# Designing a minibinder for a bacterial flavin reductase-like protein

A tryptophan sits among the greasy strand residues of this site on a bacterial flavin reductase-like domain-containing protein. Facing it is a 65-residue helical minibinder. Every structure and binding effect here is computed, not measured.

Target: MIKPIDLDRAYRLLNIGATTLVSAAHEGDADIMAAAWATALDLTPCKATVVIDKSHYTRKLIEKSGFFALMIPTAAIAPIVMNLGTVSKNDNPRKLEECGTCLVTLPEYDMPLLEGCAAWIVFRVVPELHNQEAYDLFIGEAVAAFADDRVFVNGRWNFEEAPDDLRTLHYVAGGHFYTIGDALEVPASA

Starting binder: MRRYSLAYLMEAIREELPGEGYSDLAVAVMAHELQKLAIENGLEPEQFPPAIKYIKKLVKRVVRR

Folding the sequences together gives this model.
């Protein structure tokens, strides 16, 4: 079941190091791209960074709307993730339809959310114009979060009881992914 | 002021929209919106059905073929 996540715990959704998708929309236009360099920045309030090159269509939407979402895809949608990472809306206005996306819009923020992800976090951009211009780095403060309780259980990622196709993706190159592996436990006082 | 839990609101949405094919993500998004509307407008449960109908117009869903 998809559940809302308390914003005090939302940073944990990024602490898995998964391949991440960026969603943005503005005035009826929308885009989703794959991002390799997205990570948590702060706990409370939850903040994240993402690096988005100036050439990306998605970045134009973020700059206009002041919002973006980070989404954690599962193995079940790996082909969609691959398509989103290789097709540019600069070149194909029908990118989202042709990549096979199924979207649910969160109306409060006009934010498209992709079906088949394990987690979704919506961010308001924290304006840091030097970082954006010099380093293509966006900082966001979380305003909403959701996760699949089959793999995010009691505020933690847990894949032990879930179907394998709900495991997160970790992109290497050339269409090659690893999925998240089995848990390794380190005792607190060994 | 009462704040309805999102789990309660998700159940209310499922009861109002049975068999309409909304995904769990769509229901969770609708519950988020319903909670916001309920807080902002002081909605009581008797007012949820028309609010849910309004909200479903705003939320795109997977269209089954």
């Amino acid at each position: 079941m998809i559940k809302p996540i308390d914003l005090d715990r939302a940073y944990r959704l990024l602490n898995i190091g998964a391949t991440t998708l960026v969603s943005a929309a503005h005035e009826g236009d929308a885009d989703i791209m794959a991002a390799a360099w997205a990570t948590a920045l702060d706990l409370t309030p939850c903040k994240a960074t993402v690096v988005i090159d100036k050439s990306h269509y998605t970045r134009k939407l973020i700059e206009k709307s002041g919002f973006f979402a980070l989404m954690i895809p599962t193995a079940a949608i790996a082909p969609i993730v691959m398509n989103l990472g290789t097709v540019s809306k600069n070149d194909n206005p029908r990118k989202l339809e042709e990549c096979g996306t199924c979207l649910v819009t969160l109306p409060e923020y006009d934010m498209p959310l992709l079906e088949g992800c394990a987690a979704w976090i919506v961010f308001r951009v924290v304006p840091e114009l030097h970082n954006q211009e010099a380093y293509d780095l966006f900082i966001g403060e979380a305003v909403a979060a959701f996760a699949d309780d089959r793999v995010f259980v009691n505020g933690r990622w847990n894949f032990e009881e879930a179907p394998d196709d709900l495991r997160t993706l970790h992109y290497v190159a050339g269409g090659h992914f690893y999925t998240i592996g089995d848990a390794l436990e380190v005792p607190a006082s060994a | 002021m009462r704040r309805y839990s999102l789990a309660y609101l998700m159940e209310a949405i499922r009861e109002e929209l049975p068999g309409e094919g909304y995904s769990d993500l769509a229901v969770a998004v609708m519950a988020h919106e319903l909670q916001k509307l309920a807080i902002e407008n002081g909605l009581e449960p008797e007012q949820f059905p028309p609010a849910i109908k309004y909200i479903k117009k705003l939320v795109k869903r997977v269209v089954r073929r």

Each trial makes changes to the incumbent, the best binder so far, and is judged against it.

## Helix 2 and its neighbours

Is the p.Leu6Met, p.Leu25Val variant predicted to bind more strongly or more weakly than the incumbent?

Result: Far more weakly. In the starting binder, Leu6 rests on target Pro4, while Leu25 in helix 2 nestles among target Ile2, Val104, Leu113, Glu115 and Trp120. The variant finds no reliable placement, perhaps because valine is too short for that pocket.

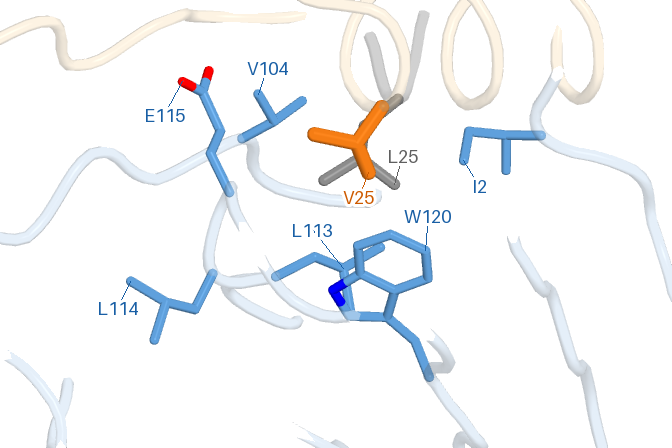
p.Leu25Val near target Val104 and Trp120, with the old side chain gray, the new one orange and target residues blue. Here and below, any dashes link polar atoms that lie close in one sampled model; a bond that most other predictions lack is treated as absent in the text.

Can the p.Met10Gln, p.Lys36Arg variant out-bind the incumbent in the model?

Result: Yes, and both changes are kept. In helix 1, Gln10 trades methionine's packing on target Met1 for a hydrogen bond to the target's Ile2 backbone, a plausible gain. Arg36 still touches target Glu108, though here without lysine's salt bridge.

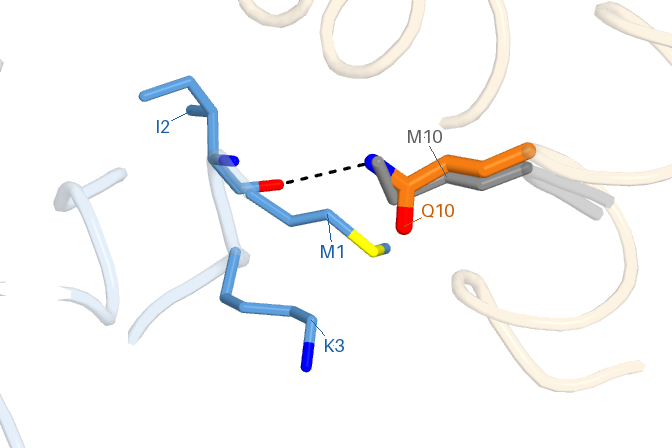
p.Met10Gln beside target Met1, Ile2 and Lys3.

What is the predicted verdict on p.His32Tyr with p.Val62Thr?

Result: Neutral; binding is about flat, so the incumbent stays. Tyr32 keeps histidine's contacts with target Leu106, Phe146 and Glu108 and also reaches Ala144. In the binder's tail, Thr62 hydrogen-bonds to the backbone of target Leu103, which valine only grazed. The extra contacts bring no evident benefit.

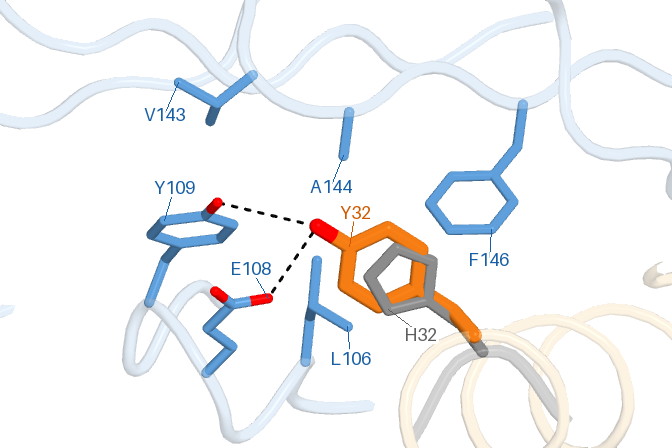
p.His32Tyr among target Leu106, Glu108, Ala144 and Phe146.

Do p.Val29Tyr and p.Val59Met weaken or strengthen the modelled grip?

Result: They weaken it greatly. Binder Val29 lies against target Val104 and Leu106. Tyrosine leaves Val104 for Pro107 and Phe146, and the binder shifts, suggesting that the ring is too bulky. Met59 touches target Pro107 as valine did.

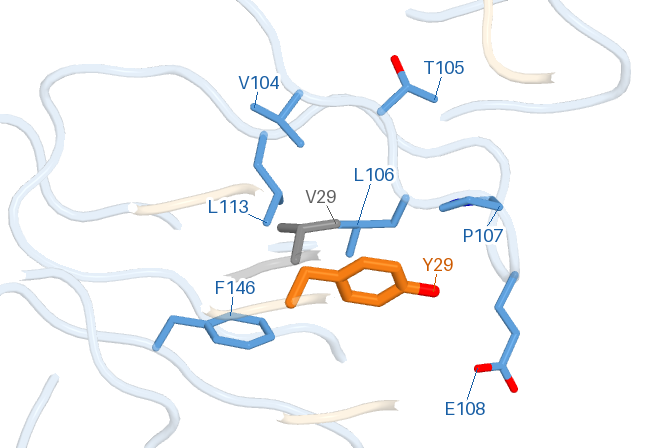
p.Val29Tyr with target Val104, Leu106, Pro107 and Phe146.

## The binder's tail and the target's strand

Do p.Arg61Ile and p.Arg65Lys leave predicted binding intact?

Result: Yes, and they improve it, so both carry forward. Binder Arg61 only brushed the target, whereas Ile61 packs against target Val104, a natural pairing of hydrophobic side chains. Lys65 gives up arginine's faint touch on target Glu97.

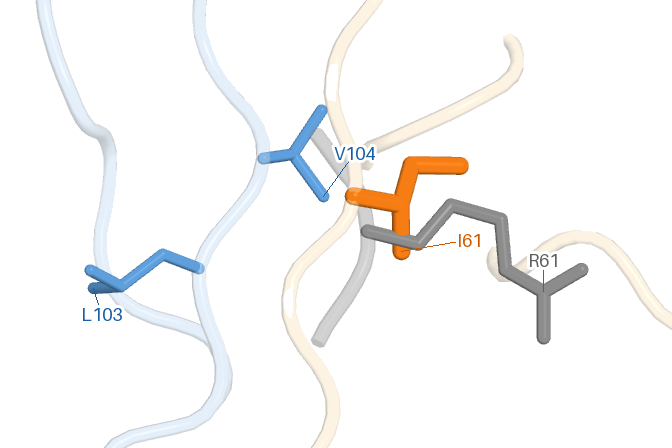
p.Arg61Ile beside target Leu103 and Val104.

Would p.Ala26Lys, p.Val62Arg and p.Arg64Phe together be expected to mature affinity?

Result: No, they erode it. Lys26 still meets target Val104, and Arg62 keeps the backbone bond to target Leu103 that valine now makes. Position 64 moves from target Glu97 and Gly100 to Leu96 and Leu103. Binder Ile61 loses Val104, which may contribute.

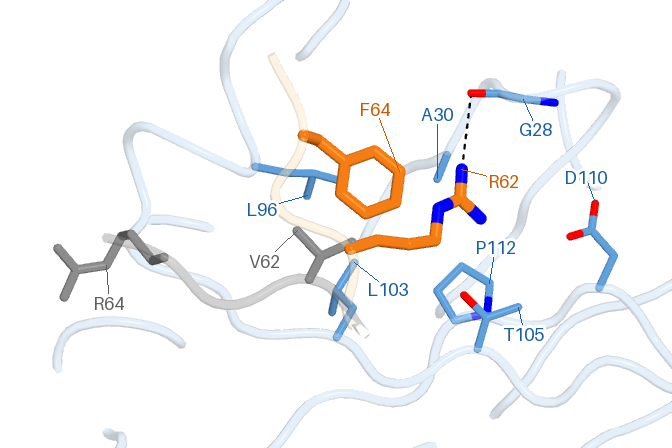
p.Arg64Phe and p.Val62Arg near target Leu96 and Leu103, with the old binder laid onto the new pose.

Is the p.Val62Leu, p.Lys65Ile variant a stronger or weaker binder in the model?

Result: Weaker. Leu62 preserves the backbone bond to target Leu103, and neither residue at 65 settles on the target. Binder Ile61 again loses target Val104, so the changes may disturb how the tail lies.

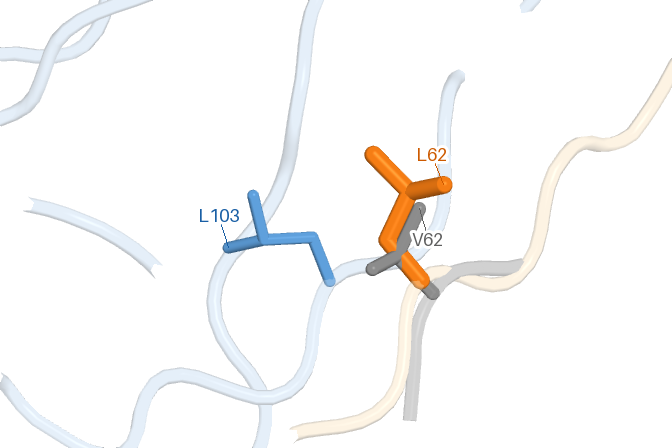
p.Val62Leu next to target Leu103.

## Helix 2 and the flanking helices

Is the p.Ser23His, p.Leu25Met, p.Glu33Gly variant predicted to out-bind the incumbent?

Result: No, it falls far short, with no dependable pose. The changes replace the binder's serine bonded to target Glu115, its pocket leucine, and its glutamate against target Pro107 and Glu108. Glycine may also loosen helix 2, but the causes cannot be separated.

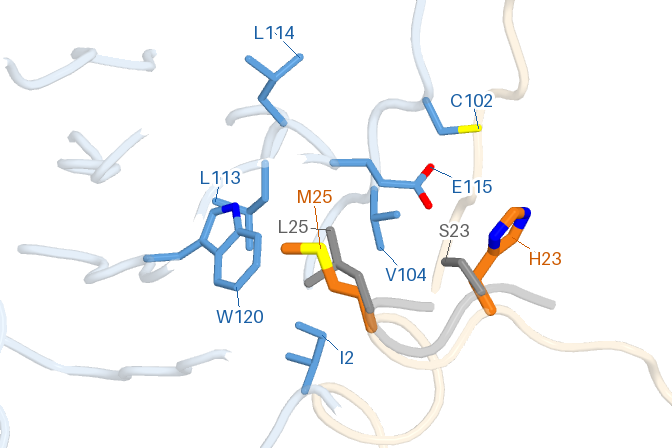
p.Leu25Met and p.Ser23His near target Leu113, Glu115 and Trp120.

What verdict does the model give p.Ala7Asp with p.Leu58Arg?

Result: Favourable; binding goes up, and the pair joins the incumbent. Binder Ala7 had no lasting contact, but Asp7 forms a salt bridge with target Lys3, the likeliest source of the gain. In helix 3, Arg58 leans on target Pro107 as leucine did.

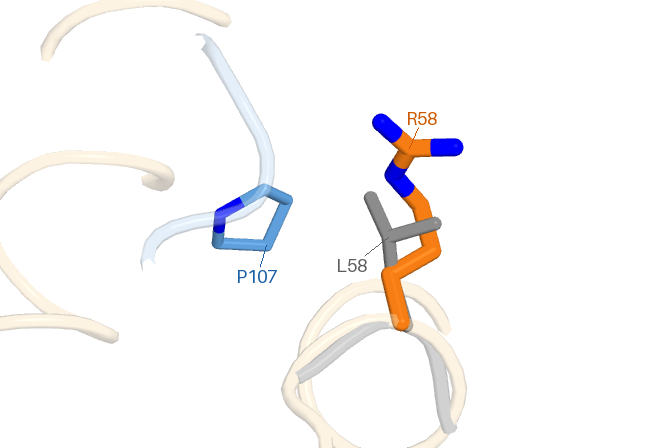
p.Leu58Arg against target Pro107.

Are p.Asp7His and p.Ala28Glu expected to loosen or tighten the grip?

Result: They loosen it. His7 forfeits the salt bridge to target Lys3 and only skims Met1. Glu28 keeps alanine's contact with target Ile2 and adds Phe146, but puts a charge against two hydrophobic residues. Either change could be costly.

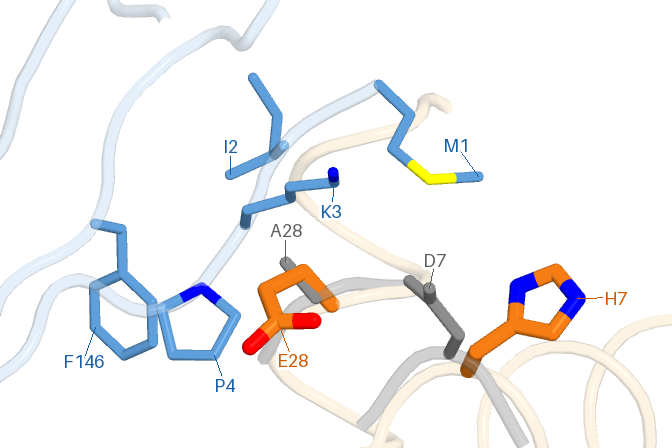
p.Ala28Glu and p.Asp7His near target Ile2, Lys3 and Phe146.

## Charges and backbone bonds around the rim

Does predicted binding survive p.Arg36Met and p.Lys60Gln intact?

Result: No, it is badly impaired. Binder Arg36 by now has a salt bridge with target Glu108, which neutral methionine hardly touches. Gln60 retains lysine's backbone bond to target Thr105, so the lost charge pair is the more visible suspect.

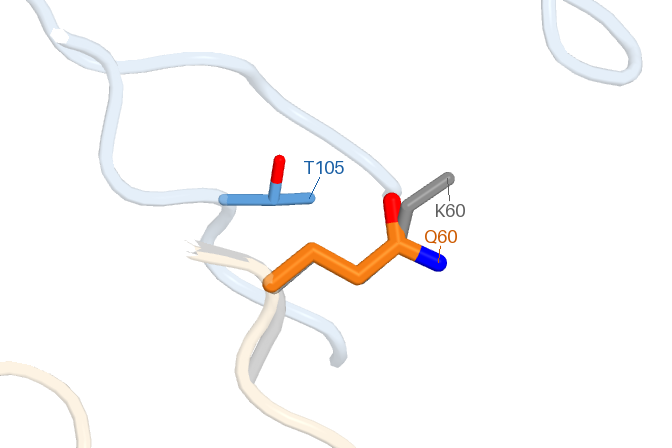
p.Lys60Gln beside target Thr105.

Would p.Ile61Met with p.Arg64Met count as affinity-maturing in the model?

Result: No, affinity drops sharply. Met61 only grazes target Val104, where isoleucine packed. Met64 keeps arginine's contacts with target Glu97 and Thr101, loses Gly100 and adds a backbone bond to Thr101. These modest shifts do not readily explain so large a fall.

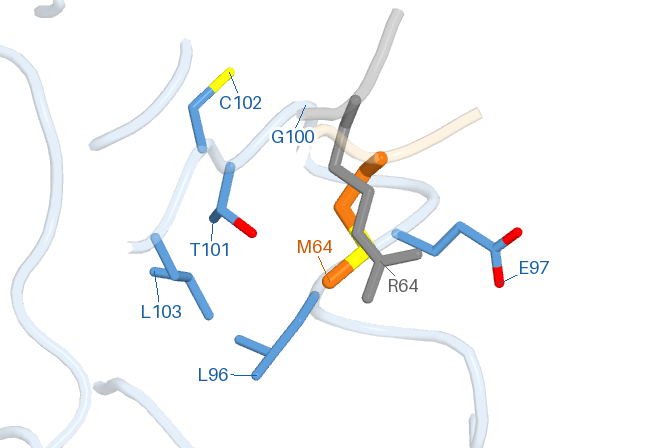
p.Arg64Met near target Glu97, Gly100 and Thr101.

Is the p.Leu6Asp, p.Lys53Arg, p.Val63Pro variant predicted to be stronger or weaker?

Result: Stronger, and it becomes the incumbent. Asp6 rests on target Pro4 as leucine did, position 53 stays clear of the target, and Pro63 brushes target Thr101 instead of Cys102. Binder Ile61 even loses target Val104, so that contact seems dispensable. Proline might stiffen the tail, but the contacts leave the gain unexplained.

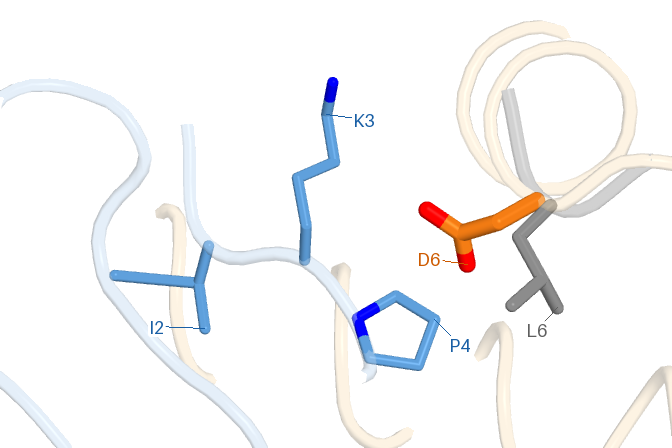
p.Leu6Asp beside target Lys3 and Pro4.

Can the p.Asp6Ile, p.Lys60Tyr variant beat the incumbent's predicted binding?

Result: No, it trails by a wide margin. Ile6 still touches target Pro4. Tyr60 packs on target Val104 but loses the backbone bond to Thr105, and binder Val62 loses its bond to target Leu103. The tail appears to peel away from the strand.

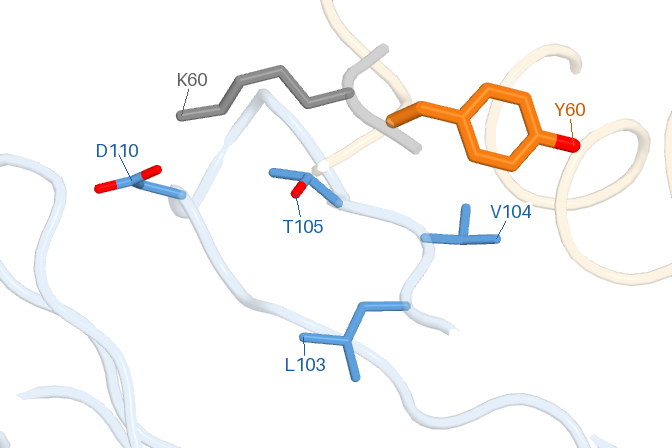
p.Lys60Tyr near target Leu103, Val104 and Thr105.

## The central face of helix 2

What is the computed verdict on p.Leu25Tyr with p.Glu33Tyr?

Result: Very unfavourable; binding plunges and no convincing complex forms. Tyrosine may overfill the pocket by target Trp120 where leucine sat. The other ring replaces a glutamate that touched target Pro107 and bonded to the Glu108 backbone, and may share the blame.

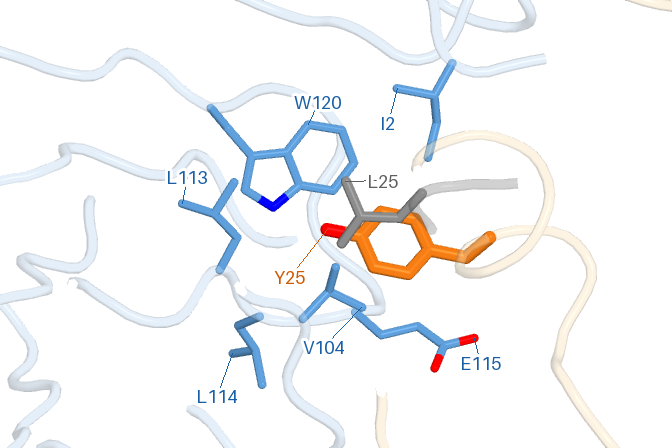
p.Leu25Tyr among target Ile2, Val104, Leu113 and Trp120.

Do p.Asp24Tyr and p.Val29Thr strengthen or weaken the predicted hold?

Result: They weaken it severely. Tyr24 loses aspartate's slight contact with target Met1 and Ile2. Thr29 touches target Val104 and Leu106 just as valine did, but swaps a methyl for a hydroxyl, which may be costly to bury there.

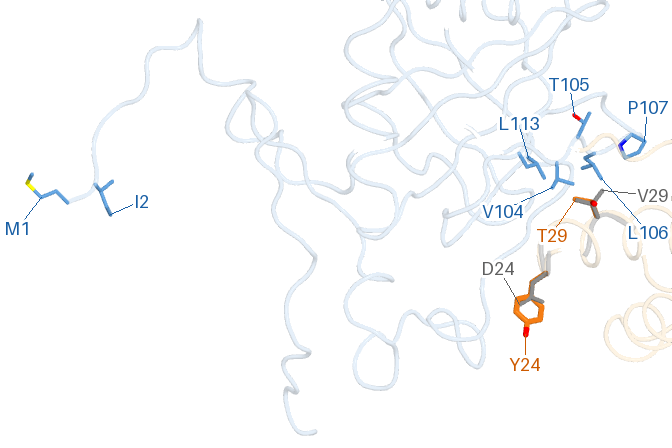
p.Val29Thr and p.Asp24Tyr with target Met1, Ile2, Val104 and Leu106.

Do p.Leu25Arg, p.Arg64Leu and p.Lys65Arg leave binding intact in the model?

Result: No, they impair it heavily, and the binder has no credible pose. Binder positions 64 and 65 had no stable target contact to lose. That points to Arg25, which offers a long, charged side chain to a mostly hydrophobic pocket.

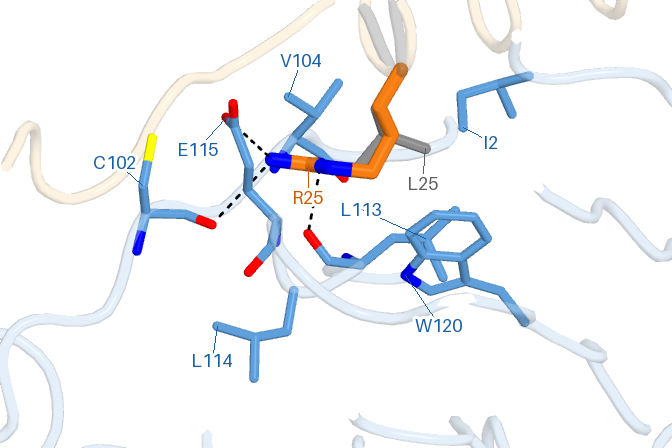
p.Leu25Arg among target Val104, Leu113, Glu115 and Trp120.

## What this target wants

The best design is the incumbent established by p.Leu6Asp, p.Lys53Arg and p.Val63Pro. It is predicted to bind far better than the start, with a confidently modelled interface.

Final binder: MRRYSDDYLQEAIREELPGEGYSDLAVAVMAHELQRLAIENGLEPEQFPPAIRYIKKRVKIVPRK

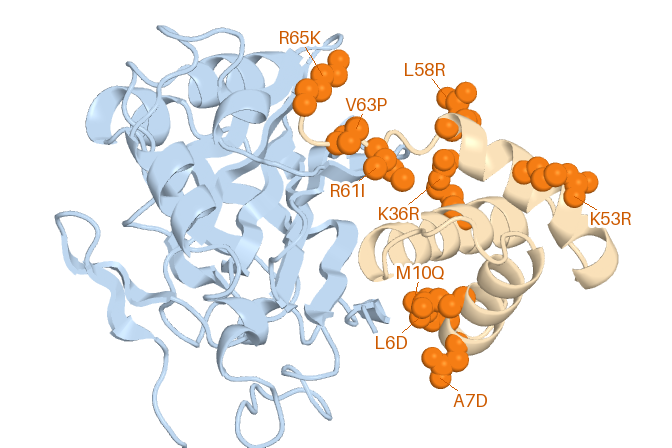
The final complex, with the target pale blue, the binder pale orange and side chains that differ from the start as orange spheres.

At the centre, the predictions favor compact hydrophobic side chains on helix 2: Leu25 in the pocket by target Trp120, Val29 on target Val104 and Leu106, and alanines at 26 and 28. Every variant replacing Leu25 or Val29 fares far worse, although each carries other changes too. Binder position 32, against target Leu106 and Phe146, appears to accept histidine or tyrosine.

Around that core, they favor matched polar partners. Binder Asp7 pairs with target Lys3, Gln10 with the target's Ile2 backbone, Ser23 with target Glu115, and Arg36 with target Glu108. In the tail, binder Lys60 and Val62 bond backbone to backbone with target Thr105 and Leu103.

The predictions argue against resizing the core residues or making them polar, removing either salt bridge, and pulling the tail off the target's strand.